Interviewer: The target is a Halobacterial output domain-containing protein from Natrialbaceae.

Its sequence is: MTADDQSATDPLWTDLLEDARAIAEEYREDGWDAVVLEPTDVSPVERDERVGLDVAVSAAEYEVVHDLVEEGDVTITEADVYYRPLAEEGSDQRVALTVERDDASETAIFVPLEYDVTACKSVFETALLEEELLTHVTTESTDQWVSFSHDDPSLFLEESDVRAWRPETE

The starting minibinder is: HHLFERRESVSSELLEFRGRFIRVVIERSYEDGRVYFVVRVFGYDGKRYIARAVARAETEEEAWRRAEELVEEVRAALR

This is the structural model for those sequences.
Amino acid sequence: MTADDQSATDPLWTDLLEDARAIAEEYREDGWDAVVLEPTDVSPVERDERVGLDVAVSAAEYEVVHDLVEEGDVTITEADVYYRPLAEEGSDQRVALTVERDDASETAIFVPLEYDVTACKSVFETALLEEELLTHVTTESTDQWVSFSHDDPSLFLEESDVRAWRPETE
Amino acid sequence: HHLFERRESVSSELLEFRGRFIRVVIERSYEDGRVYFVVRVFGYDGKRYIARAVARAETEEEAWRRAEELVEEVRAALR
Repeated sequence: MTADDQSATDPLWTDLLEDARAIAEEYREDGWDAVVLEPTDVSPVERDERVGLDVAVSAAEYEVVHDLVEEGDVTITEADVYYRPLAEEGSDQRVALTVERDDASETAIFVPLEYDVTACKSVFETALLEEELLTHVTTESTDQWVSFSHDDPSLFLEESDVRAWRPETE
Repeated sequence: HHLFERRESVSSELLEFRGRFIRVVIERSYEDGRVYFVVRVFGYDGKRYIARAVARAETEEEAWRRAEELVEEVRAALR
């Protein structure tokens, strides 16, 4: 168990969810079909079958995402990142909102994320080198996932995160 | 209104130097309704990397000037 219980009551996480819902409503006012997820956990994964951030959602939420992507009418082609600079230096907590969208069908999936940047450091280092961060929406019950690609992983990081990184000296 | 602002890369360039790579990223960000720019420069040598950052630039022109300085610093570090 990570700090998810405390994160669920965290003002920062609450603010992120409120903004996600507000931005999604702006999308709906513009004619979009918008789905807002409420992940329960974000954790790094570096396994043979996938590398990136695992984003755990409910089974019901997973089915919504799976059906959108697998029915063939939606092709996610763009992603936006919303971020609020943290006032507190030294915190490993990061929050960001990703918006995975298909402009052609006017469909958007809103994925609020809360992650521990130190725990995810290896994933971010690989992503920066490869110019790709993958997020994997999943649920514990299916051992399946839906992946989204982000081509600028630095958008998920604070300036201080990057400044603290050091090259290998050997 | 929104507490979280859209964050975007203004420029991302990959430079090759002596079989090594230097990535320059300039991004536009927002704080208290004001736009600022952050420059990040990464140097890679296999799995070894060097990261440098400039705290802020108020204009895109300043950001590029600072980026040139950081690229040279990373080039020197990769020699």

Designer: Every structure and effect here comes from computational prediction, and none from measurement.

Interviewer: Is binding enhanced by the variant with F42K and R48W?

Designer: No, predicted binding is greatly diminished. The binder's Phe42 originally rests against target Leu128 and Val162, and its Arg48 against target Glu168. The variant has no reliable placement on the target. A charged lysine on that hydrophobic patch is a plausible cause, but the two substitutions can't be separated.

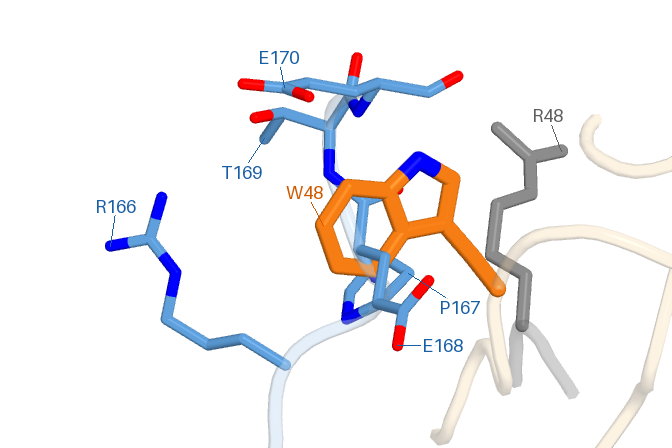
R48W, laid onto the earlier pose near target Arg166 through Glu170, with the old side chain gray, the new one orange and target residues blue. Throughout, dashed lines are the polar contacts of just the one model drawn; some don't hold up in repeat predictions, and the text doesn't count them.

Interviewer: With Y30F and V54F, would the binder hold on more firmly?

Designer: No, far less firmly in the prediction. Binder Tyr30 and Val54 only graze target Pro85 and Glu159, respectively, yet the variant cannot be docked with confidence. Such light contacts don't explain the loss.

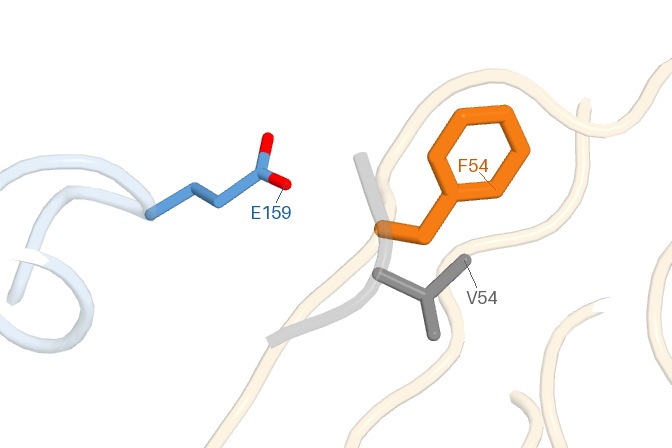
V54F, laid onto the earlier pose beside target Glu159.

Interviewer: Does R52A gain or lose affinity?

Designer: It gains a great deal of predicted affinity and becomes the running best. Arg52, on the binder's fourth strand, hardly reaches target Val162, whereas alanine sits against target Arg166. Binder Arg23, Arg40 and Tyr44 also gain hydrogen bonds to the target backbone. Removing a long, positive side chain near a target arginine may let the whole sheet settle closer.

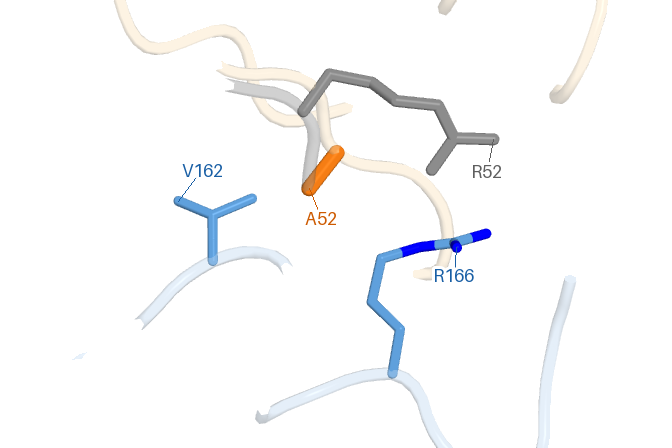
R52A with target Val162 and Arg166, the old binder laid onto the new pose.

Interviewer: Suppose I claim Y44F binds better than the running best. Do you agree?

Designer: I disagree; it is predicted to bind worse. Binder Tyr44 hydrogen bonds to the backbone of target Glu125 and Leu129. Phenylalanine lies against target Leu128 and Leu129 but lacks the hydroxyl, and its packing apparently can't repay the lost bonds.

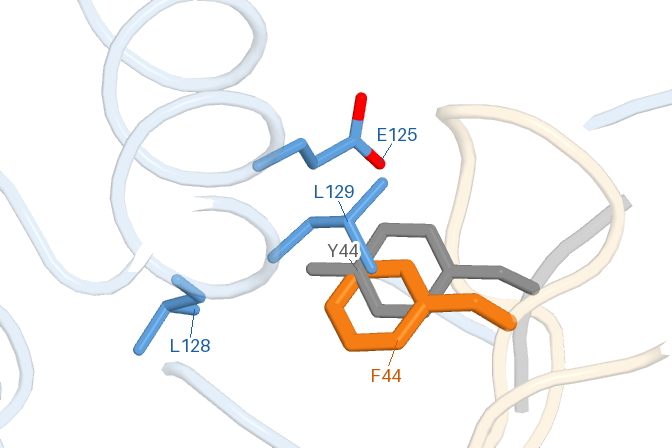
Y44F with target Glu125, Leu128 and Leu129.

Interviewer: How does F21P bind compared with the running best?

Designer: Much more weakly, as modelled. Binder Phe21 only brushes target Leu129, and proline makes fuller contact, so the contacts don't account for this. Proline can disturb a strand, though that cost may depend on the rest of the sequence.

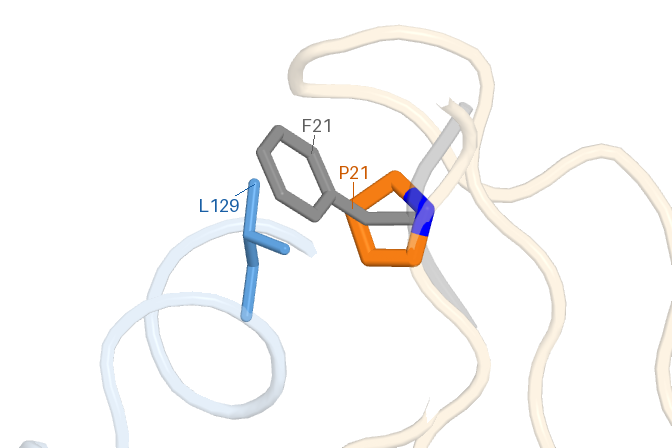
F21P beside target Leu129.

Interviewer: Does L3V enhance binding?

Designer: No, computed binding falls sharply. Leu3, in the binder's opening loop, touches target Asp15, while valine touches target Arg84. Both make a backbone hydrogen bond to target Asp19. The shorter, beta-branched side chain may fit this spot poorly.

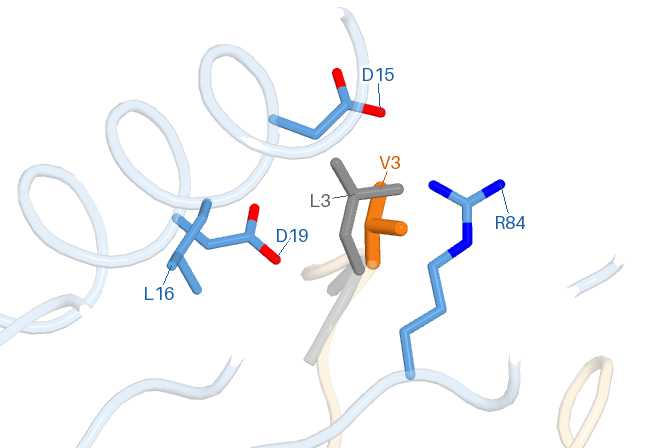
L3V with target Asp15, Leu16, Asp19 and Arg84.

Interviewer: Would R7G with R40Q give a firmer hold?

Designer: No, the predicted hold is far looser, with no dependable bound arrangement. Binder Arg7 pairs backbones with target Val81, lies against target Tyr83 and Leu155, and hydrogen bonds to the target backbone at Leu155 and Leu157. Binder Arg40 bonds to it at Leu157 and Glu158. Glycine removes a side chain and may loosen the pairing strand, but either substitution could contribute.

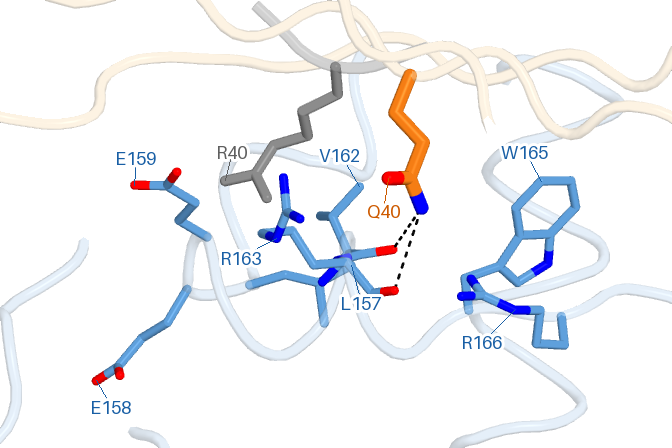
R40Q with target Leu157, Glu158, Glu159 and Val162.

Interviewer: Tell me whether F21P with E27N gains or loses affinity.

Designer: It gains predicted affinity, and both substitutions join R52A in the running best. Binder Pro21 again meets target Leu129. Binder Asn27, like the glutamate, hydrogen bonds to target Ser154 and touches target Leu155. Since F21P alone does badly, E27N makes the difference in this background. Perhaps it keeps the bond while shedding a negative charge near target Asp152.

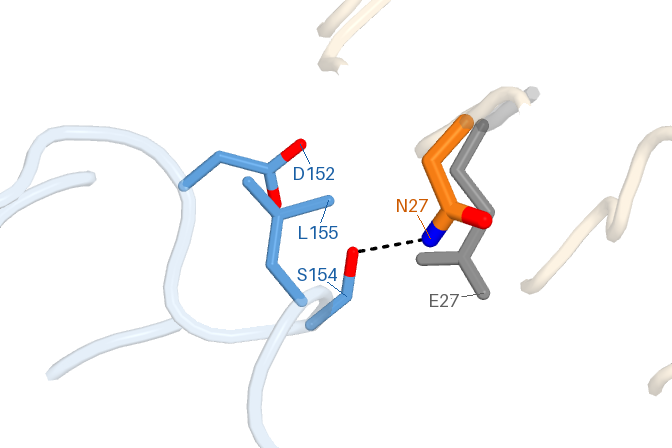
E27N with target Asp152, Ser154 and Leu155.

Interviewer: My claim is that R23F with Y44F makes a better binder. Agree or disagree?

Designer: Disagree; it is expected to bind far worse. Binder Arg23 forms a salt bridge with target Glu131 and hydrogen bonds to the target backbone at Leu128 and Leu129. Phenylalanine merely leans on that glutamate, and binder Tyr44's bonds disappear too. This end of a target helix seems to need hydrogen bond donors, which neither new ring supplies.

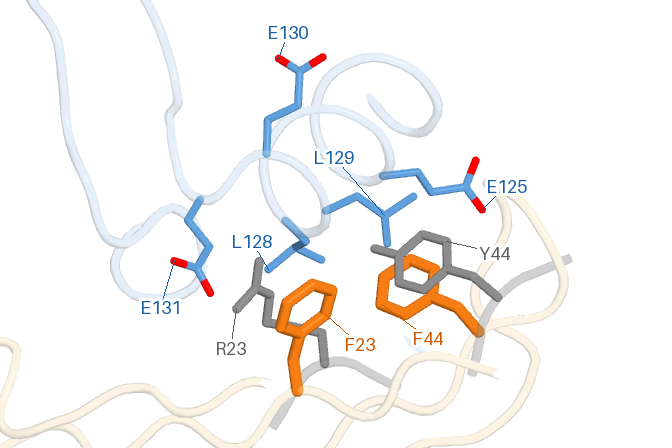
R23F and Y44F with target Glu125, Leu128, Leu129 and Glu131.

Interviewer: Describe how I50N binds relative to the running best.

Designer: More weakly, by prediction. Binder Ile50 skims target Trp165, and asparagine skims target Pro167. Binder Tyr49 also replaces binder Ala77 against that tryptophan. These shifts explain little, though asparagine generally suits a strand less well than isoleucine.

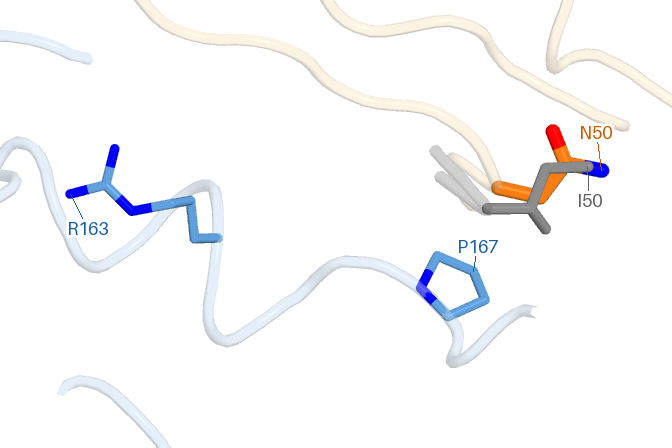
I50N with target Arg163 and Pro167.

Interviewer: Is binding enhanced by H1I with V54W?

Designer: No, predicted binding is essentially unaltered, so neither is kept. Binder His1 touches target Ile23 and hydrogen bonds to target Glu26, while isoleucine just grazes target Asp19. Binder Trp54 retains valine's contact with target Glu159 and adds target Ser160. The effects may cancel, or both may be small.

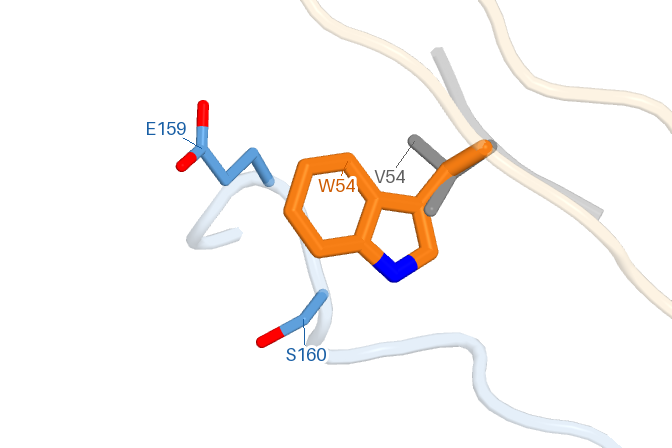
V54W with target Glu159 and Ser160.

Interviewer: Would the binder grip more firmly with F4V and R7L?

Designer: No, its modelled grip is much weaker. Binder Phe4 nestles among target residues including Leu16, Tyr82, Val95 and Leu97, whereas valine reaches only target Arg84. Binder Leu7 still touches target Tyr83 and Leu155 but loses arginine's hydrogen bonds. An emptied pocket and the missing bonds probably both matter.

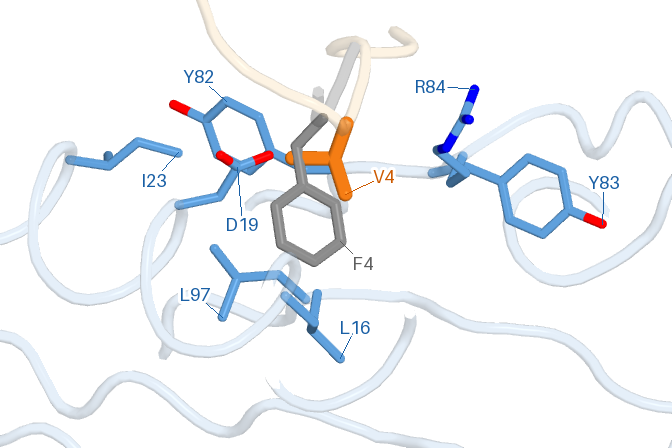
F4V with target Leu16, Asp19, Tyr82, Arg84 and Leu97.

Interviewer: Does E5G with Y49I gain affinity or lose it?

Designer: Neither; computed affinity is about unchanged, and the running best stands. Binder position 5 pairs with target Tyr83 through its backbone, which glycine preserves. Binder Ile49 gives up tyrosine's contacts with target Val162 and Arg163, but touches target Trp165 and adds a backbone hydrogen bond to target Glu125. That may be an even trade.

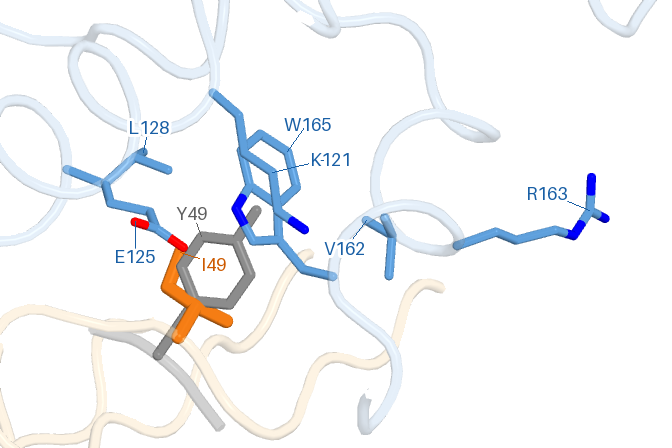
Y49I with target Glu125, Val162, Arg163 and Trp165.

Interviewer: Say I claim N27Y with R48G is a better binder. Do you agree?

Designer: I disagree; predicted binding is far worse. Binder Tyr27 stays against target Leu155 but loses asparagine's bond to target Ser154. Glycine removes binder Arg48's salt bridge with target Glu125. The binder also shifts, and its Phe4 loses a backbone bond to target Asp19. Either the bulky ring or the missing charge could be responsible.

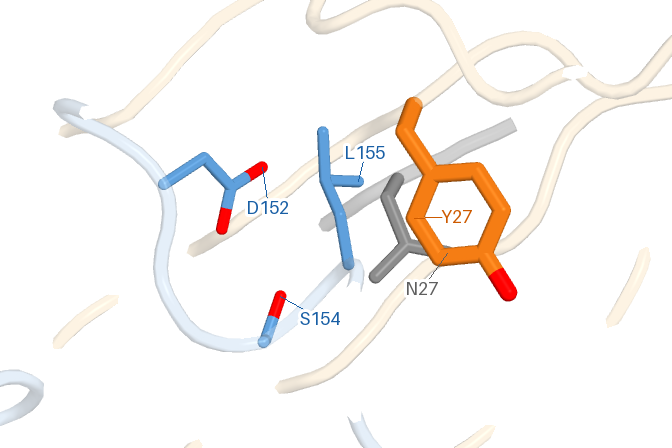
N27Y with target Asp152, Ser154 and Leu155.

Interviewer: How does R23V with I50F compare with the running best?

Designer: It is predicted to bind more weakly. Binder Val23 scarcely reaches target Leu128 and Leu129, losing arginine's bonds to their backbone and its salt bridge with target Glu131. Binder Phe50 swaps a faint touch on target Trp165 for contact with target Pro167. The lost polar network is the likelier cause, though it isn't isolated.

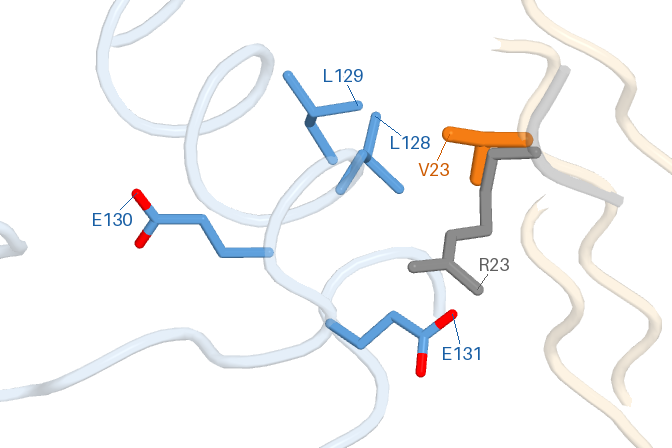
R23V with target Leu128 through Glu131.

Interviewer: Is binding enhanced by R40M with Y49I?

Designer: Yes, predicted binding is enhanced, and both are kept. Binder Met40 gives up arginine's bonds to the target backbone at Leu157 and Glu158, and lies against target Ser154, Leu157 and Val162. Binder Ile49 again trades tyrosine's contacts for target Trp165 and a backbone bond to target Glu125. Y49I looks neutral alongside E5G, which hints that flexible, nonpolar methionine suits this partly hydrophobic patch, but neither substitution appears alone.

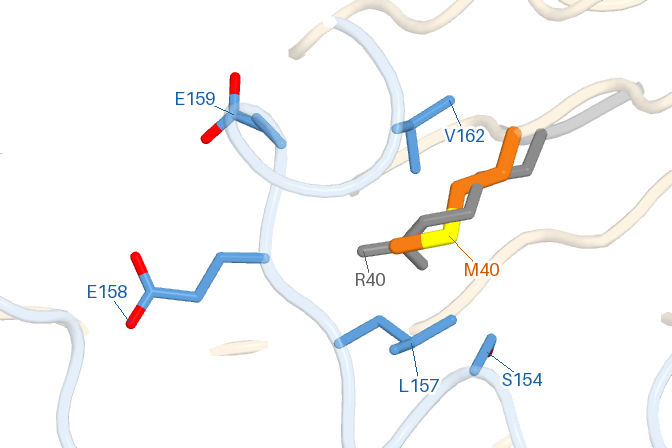
R40M with target Ser154, Leu157, Glu158 and Val162.

Interviewer: Which design is best overall?

Designer: The one carrying F21P, E27N, R40M, Y49I and R52A, which is predicted to bind far better than the start.

Its sequence is: HHLFERRESVSSELLEFRGRPIRVVINRSYEDGRVYFVVMVFGYDGKRIIAAAVARAETEEEAWRRAEELVEEVRAALR

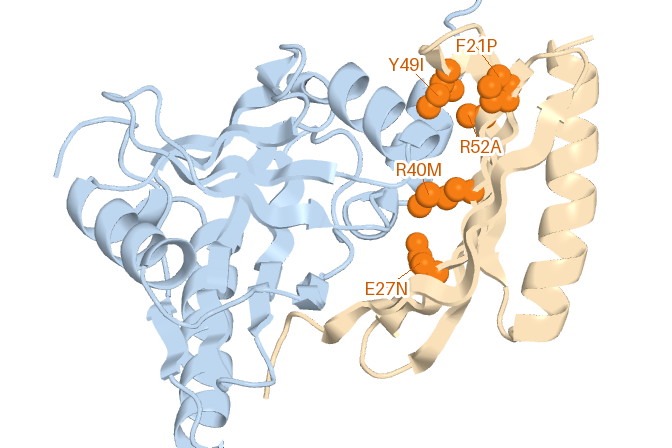
The final complex, with the target pale blue, the binder pale orange and side chains that differ from the start as orange spheres.

Interviewer: What does this target want from a binder?

Designer: The predictions favor leucine at binder position 3 and a large aromatic at 4, filling the pocket around target Leu16 and Tyr82. The following strand pairs with target Val81 and Tyr83, with binder Arg7 adding hydrogen bonds. Donors are favored at binder Arg23 and Tyr44, facing the target backbone around Leu129, as is a small, neutral asparagine at 27 for target Ser154. Nonpolar binder Met40, Phe42 and Ile49 cover the patch formed by target Leu128, Leu157, Val162 and Trp165, and binder position 52 does best small beside target Arg166.

They disfavor shrinking the loop anchors, stripping those donors, putting charge at binder position 42 or placing arginine at 52. Several of these preferences rest on paired substitutions, and Pro21 is supported only in company with Asn27.